# Fitting an antibody Fv to Darcynin 1

An arginine on a helix of Darcynin 1, a protein from Pseudomonadota, stands out in this binding site: the starting antibody Fv surrounds it with glutamates. Nearby lie a hydrophobic patch and a group of acidic residues. All the structures and binding outcomes here are computed by a model, and none is measured.

Target: MITVFVLLKTTREWLRLERSERNRIADTVLSTVLPDNKVTLRMFDAEAFTTKCTDVAMFEAEDMESFYFAIERLRDSELITKPYFEMVDIIPSLENGYKAFEKAS

Starting Fv: VH: QVQLVQSGAEVKKPGSSVKVSCKASGGNVDSDEIHWVRQAPGQGLEWMGEIDLATGVTDYNQRFKGRVTITADESTSTAYMELSSLRSEDTAVYYCARERIMLTLFKINIWGQGTLVTVSS VL: DIVMTQTPLSLSVTPGQPASISCRSSQSLVYILGITYLHWYLQKPGQSPQLLIYEGSNRYSGVPDRFSGSGSGTDFTLKISRVEAEDVGVYYCMQSFETPFTFGQGTKLEIK

Predicted complex (target, then binder):
Amino acid sequence: MITVFVLLKTTREWLRLERSERNRIADTVLSTVLPDNKVTLRMFDAEAFTTKCTDVAMFEAEDMESFYFAIERLRDSELITKPYFEMVDIIPSLENGYKAFEKAS
Amino acid sequence: QVQLVQSGAEVKKPGSSVKVSCKASGGNVDSDEIHWVRQAPGQGLEWMGEIDLATGVTDYNQRFKGRVTITADESTSTAYMELSSLRSEDTAVYYCARERIMLTLFKINIWGQGTLVTVSS
Amino acid sequence: DIVMTQTPLSLSVTPGQPASISCRSSQSLVYILGITYLHWYLQKPGQSPQLLIYEGSNRYSGVPDRFSGSGSGTDFTLKISRVEAEDVGVYYCMQSFETPFTFGQGTKLEIK
């Protein structure tokens, strides 16, 4: 199980869309990115803490391959290609990685 | 912490107009929309419209579109709601509320204190 | 416009007992992925509305875990597992699926 944080920032193109269109696009894209339960997503509001991004997308994946497929689907989607969002950073992480290292030592 | 501070209570005559202000302070407002919601005495909540503070794009509840105008001043982070041709049934508390526009996390979570508008002859 | 119907419109509860409020929409509030565009607010006497539950089941920051939201499609439920005196007020469901945003009629919760 790996955790990857993807930092996203809205564009003015996204902000100009009608409510129903934003809802439809988000749903359609994310259903394409997350077609099964191998990768799950939680969203966090980051705007209060940083000017770099508006959203932190926390992906939890069974393995790196599952995440890689999800991120490629996201990169190809209209959220990124229009663009409606900028992909600011991708931060792979291991929960309790140091604790697992200590146990193996 | 973001706060929404509204202008003070108003007493108006039928047929006049009222303009209520809502100033957002204490945060980053790049992706904020301001919503206007009213509540007549003893009644429920009614959405009037919204404005994006950065782009000025508006959306109105059709029942108010002919009488309501929502504007914004990005440099002061202030939204305004003007209701014209006032009637006694427009007596209500008018709230502004902030929505942060994000990919999926939609919620209206920060509300102004409300502005009582009383329309009486 | 999407019509939101709440039941009951008023509810009187003994402290420590559960409460349940129903909200029904005139059309589905869920797209393909299952994002739910239904939210619950509490308006305590003399106060502005405050967000309790967003997107069907997510508790907003600082909301006690005795509050829970559930449901899908057109039928949604807010539950309070053990009502406390501070829970008094009017509860509203609200949809953000499309504009105009619309609220239920409100459910007034009182303590017996």

Binder residues carry H: for the heavy chain or L: for the light chain, and target residues have no prefix. Numbering is sequential along each chain. Each design is compared with the parent sequence, meaning the best one so far.

## Design 1: H:D52V

Q: H:D52, in CDR-H2, only grazes L15. What happens when valine replaces it?

A: The mutation is predicted to be beneficial and enters the parent sequence. Valine also just brushes L15, but a small nonpolar group plausibly suits a leucine neighbour better than a charge does. Other shifts may contribute: H:D30 and H:D32 no longer sit near the like-charged E47, H:V29 replaces H:N28 against that glutamate, and H:M102 reaches F44.

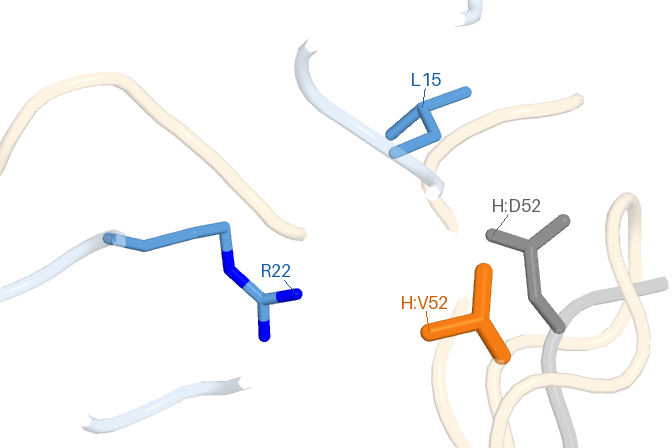
H:D52V beside L15 and R22, with the old side chain gray, the new one orange and target residues blue. These views use one predicted model apiece and draw its polar contacts as dashes; the discussion ignores those that don't recur across predictions.

## Design 2: H:V29N

Q: H:V29, in CDR-H1, now rests against E47. How does a polar asparagine compare?

A: It is predicted to be neutral, so valine stays. Asparagine finds no lasting partner on the target, while H:R100 gains a salt bridge to E47 and H:F106 meets R19. These gains may offset the loss.

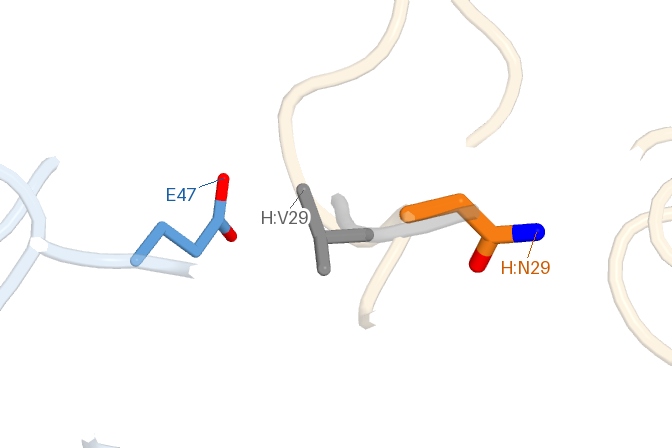
H:V29N near E47.

## Design 3: H:V52L

Q: H:V52 lies at the edge of L15. What does leucine, one carbon larger, do here?

A: This is a far poorer predicted binder, and it is dropped. No reliable bound structure emerges, so the reason is uncertain. The position may accommodate a compact, beta-branched side chain but not a longer one.

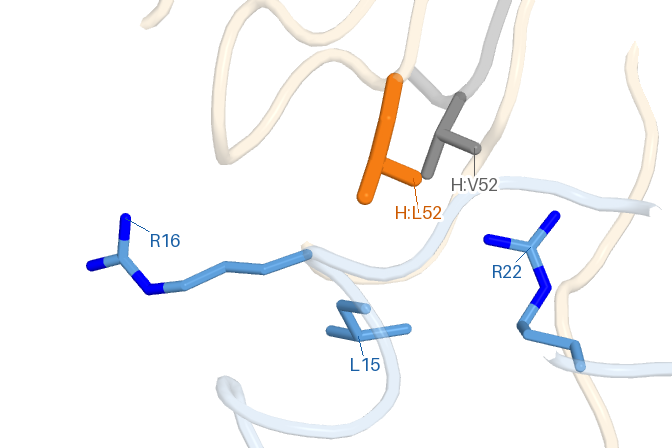
H:V52L with L15, R16 and R22.

## Design 4: H:E99W

Q: H:E99, in CDR-H3, forms a salt bridge with R19. How does tryptophan fare in its place?

A: It is predicted to weaken binding, and glutamate remains. The complex is too uncertain to read contacts from. Aromatic rings can stack on arginine, but that probably cannot repay the lost charge and added bulk here.

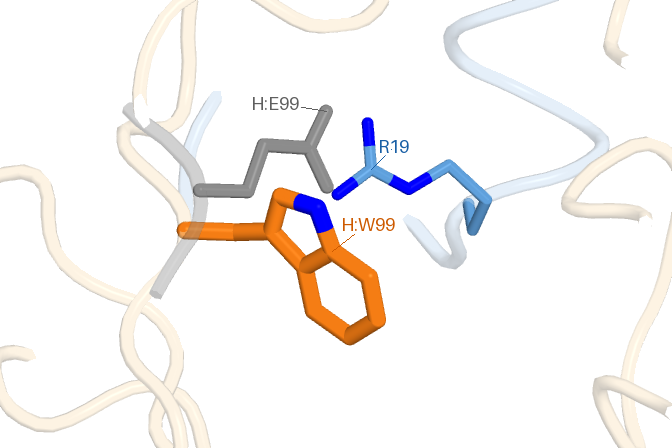
H:E99W next to R19.

## Design 5: H:I101G

Q: H:I101, in CDR-H3, lies against L15 and R22. What follows from changing it to glycine?

A: The mutation is predicted to be deleterious and is not kept. The Fv cannot be placed with confidence. Glycine removes the packing side chain and may also loosen the loop.

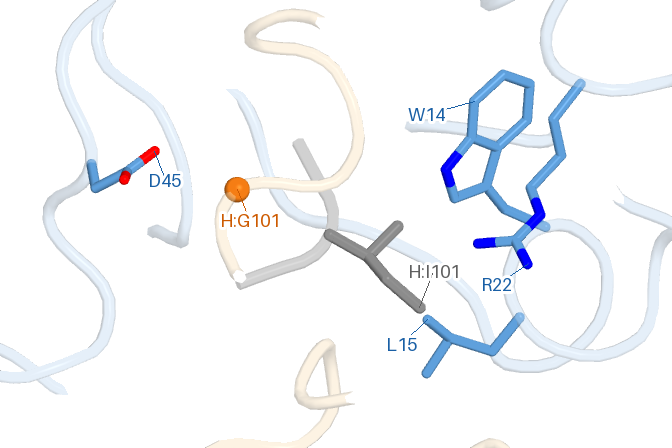
H:I101G among W14, L15, R22 and D45.

## Design 6: H:A54W

Q: H:A54, in CDR-H2, makes a backbone hydrogen bond to R12. What is the effect of a large ring here?

A: Predicted binding is about the same, and the parent sequence stands. Tryptophan leans on R12 and L15, but the backbone bond disappears, as does a hydrogen bond from H:S31 to T10. New packing appears to balance lost polar contacts.

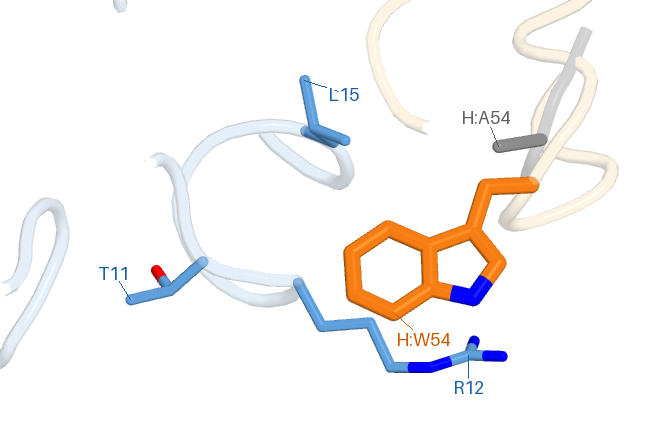
H:A54W with T11, R12 and L15.

## Design 7: H:E33D

Q: H:E33, in CDR-H1, forms salt bridges with R19 and R22. What if the same charge sits on a shorter side chain?

A: The result is a better predicted binder and becomes the parent sequence. Aspartate keeps R19 and releases R22. Elsewhere H:E74 pairs with R12 and L:I32 meets D27, while H:D30 and H:S31 lose backbone bonds to E47 and H:M102 leaves F44. The shorter acid may let the Fv settle more favorably around R19.

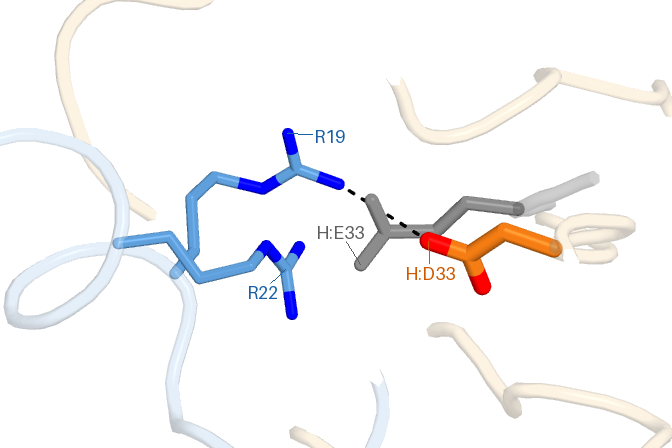
H:E33D beside R19 and R22.

## Design 8: H:V52K

Q: H:V52 makes only glancing contact with L15. How does lysine do at this position?

A: It is predicted to weaken binding greatly, so valine is retained. There is no dependable bound structure to inspect. Like leucine, lysine may be too long, and its positive charge would lie near R16 and R22.

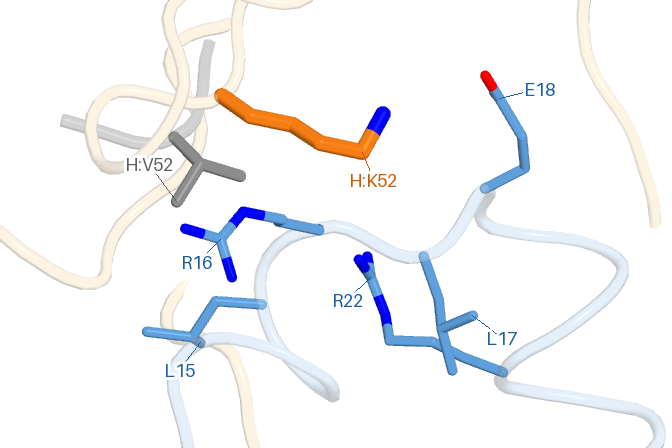
H:V52K with L15, R16, L17, E18 and R22.

## Design 9: H:M102F

Q: H:M102, in CDR-H3, nestles against D45 and D55. What does phenylalanine change?

A: The design is a poorer predicted binder and is set aside. The ring touches the same aspartates and H:D33 picks up R22, but the adjacent H:L103 loses L30. Flexible methionine may fit better than a rigid ring, though the contacts do not settle this.

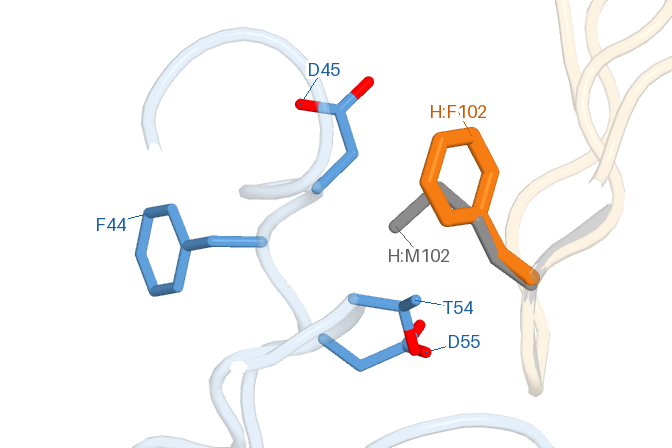
H:M102F among F44, D45, T54 and D55.

## Design 10: L:F101Y

Q: L:F101, in CDR-L3, presses against R19. What comes of adding a hydroxyl to its ring?

A: Tyrosine is predicted to be deleterious, and phenylalanine stays. The new residue keeps the packing and hydrogen-bonds to R19, and the light chain gains contacts with N23. However, H:D33 and H:E50 lose their salt bridges to R19, and H:T55 leaves L15. The hydroxyl probably competes with more valuable partners for the arginine.

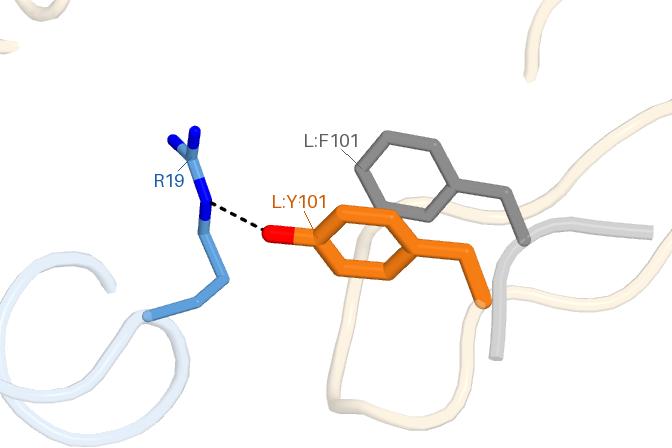
L:F101Y next to R19.

## Design 11: L:T99S

Q: L:T99, in CDR-L3, skims R19. What happens when serine removes its methyl group?

A: The mutation is predicted to weaken binding and is discarded. Serine has no persistent target contact. The methyl may help shape the loop, but so faint a contact explains little.

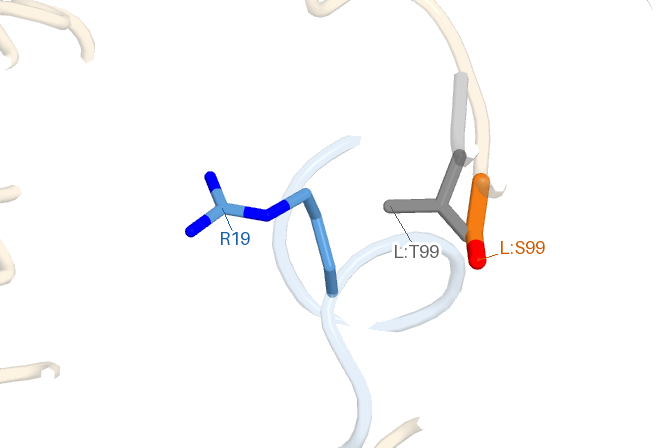
L:T99S near R19.

## Design 12: H:D30K

Q: In the current parent sequence, H:D30 of CDR-H1 forms a salt bridge with R12. What does reversing its charge do?

A: A poorer predicted binder results, so aspartate is kept. Lysine loses that bridge and sits near the positive K9, and H:E74 also parts from R12. L:I32 leaves D27. The electrostatic costs seem to outweigh renewed contacts with E47, R22 and F44.

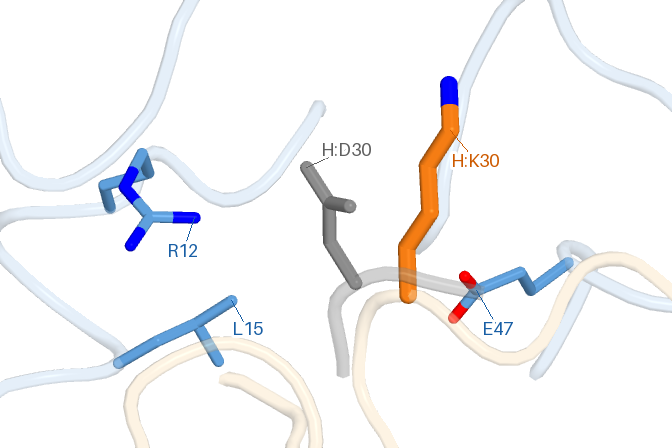
H:D30K with R12, L15 and E47.

## Design 13: L:L33I

Q: L:L33, in CDR-L1, sits against L30. How does its isomer isoleucine compare?

A: The swap is predicted to be neutral and is not carried forward. Isoleucine touches D27, L30 and S31 and makes a backbone hydrogen bond to D27. Other light-chain residues gain contacts with N23 and R24, but H:T55 leaves L15, H:L103 leaves L30 and L:I32 leaves D27. It looks like an even trade.

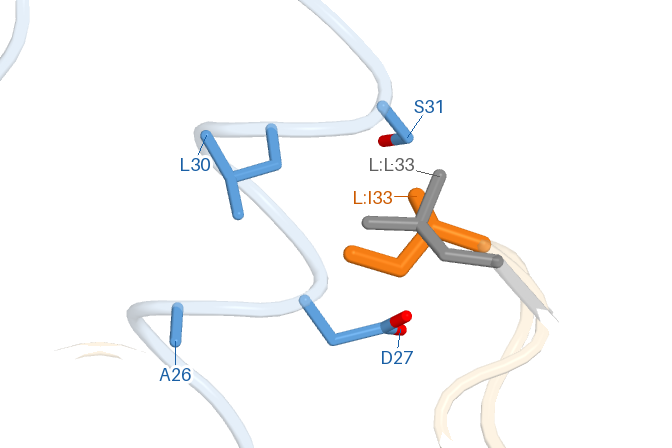
L:L33I alongside A26, D27, L30 and S31.

## Design 14: L:Y37R

Q: L:Y37, in CDR-L1, scarcely reaches N23. What does arginine do there?

A: It is predicted to strengthen binding greatly and joins the parent sequence. Arginine itself hardly touches N23. Elsewhere L:Y31 hydrogen-bonds to N23, L:I32 meets A26 and H:T104 meets M43, while H:L103 loses L30. The benefit may come indirectly from repositioning CDR-L1 and CDR-H3, since the direct contact does not explain it.

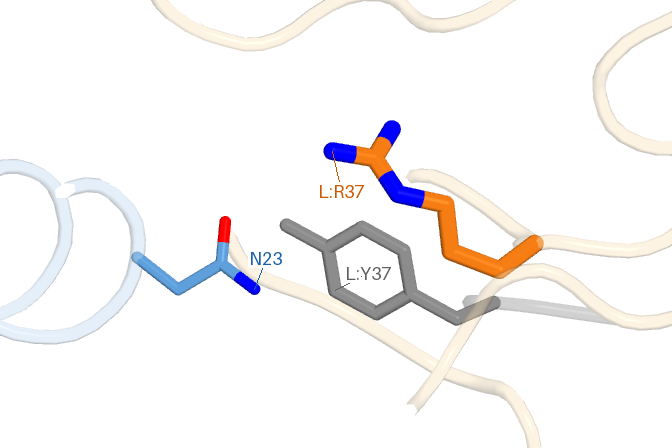
L:Y37R beside N23.

## Design 15: L:T99S

Q: With L:R37 in place, L:T99 still just brushes R19. How does serine fare in this background?

A: Here it is predicted to be neutral, and threonine remains. Serine again holds no stable target contact. The same mutation is predicted to be deleterious in design 11, so its cost may depend on the surrounding sequence.

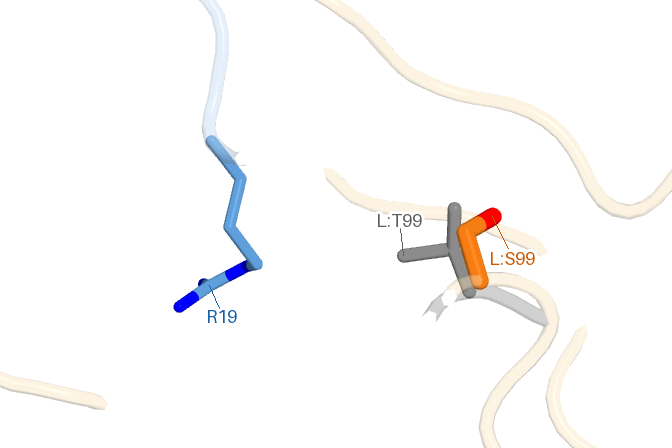
L:T99S with R19.

## What Darcynin 1 wants from a binder

The best sequence overall is design 14, which combines H:D52V, H:E33D and L:Y37R. It is a far better predicted binder than the start, and its interface is modelled with confidence.

Final Fv: VH: QVQLVQSGAEVKKPGSSVKVSCKASGGNVDSDDIHWVRQAPGQGLEWMGEIVLATGVTDYNQRFKGRVTITADESTSTAYMELSSLRSEDTAVYYCARERIMLTLFKINIWGQGTLVTVSS VL: DIVMTQTPLSLSVTPGQPASISCRSSQSLVYILGITRLHWYLQKPGQSPQLLIYEGSNRYSGVPDRFSGSGSGTDFTLKISRVEAEDVGVYYCMQSFETPFTFGQGTKLEIK

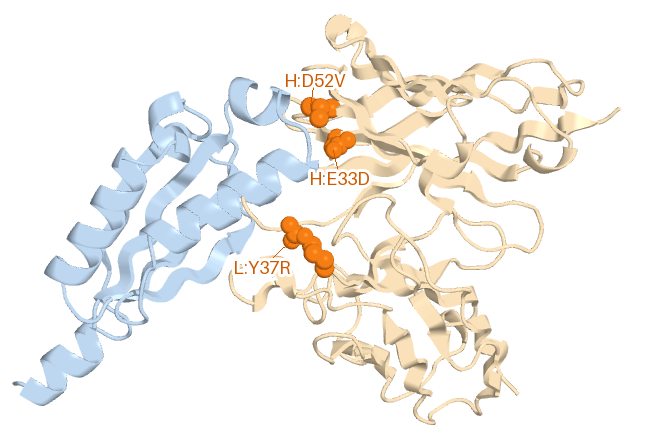
The whole final complex, with the target pale blue, the binder pale orange and side chains that differ from the start as orange spheres.

The predictions favor acids around R19, supplied by H:D33, H:E50 and H:E99, with H:F106 and L:F101 packed alongside. Aspartate is preferred to glutamate at H:33, and phenylalanine to tyrosine at L:101. Beside L15 they favor a compact valine at H:52 and a hydrophobic side chain at H:101.

CDR-H3 carries much of the remaining modelled interface. H:L103 sits among W14, M43, L79 and F85, H:L105 covers M43 and F44, and H:R98 and H:K107 pair with E47 and D45 respectively, though no design tests these positions. In CDR-L1, arginine at L:37 is strongly favored over tyrosine, with nearby residues making most of the contact with the target between N23 and L30.

The predictions argue against leucine or lysine at H:52, a positive charge at H:30, tryptophan at H:99, glycine at H:101 and phenylalanine for the flexible H:M102. They also favor preserving the salt bridges to R19 over adding a hydrogen bond at their expense.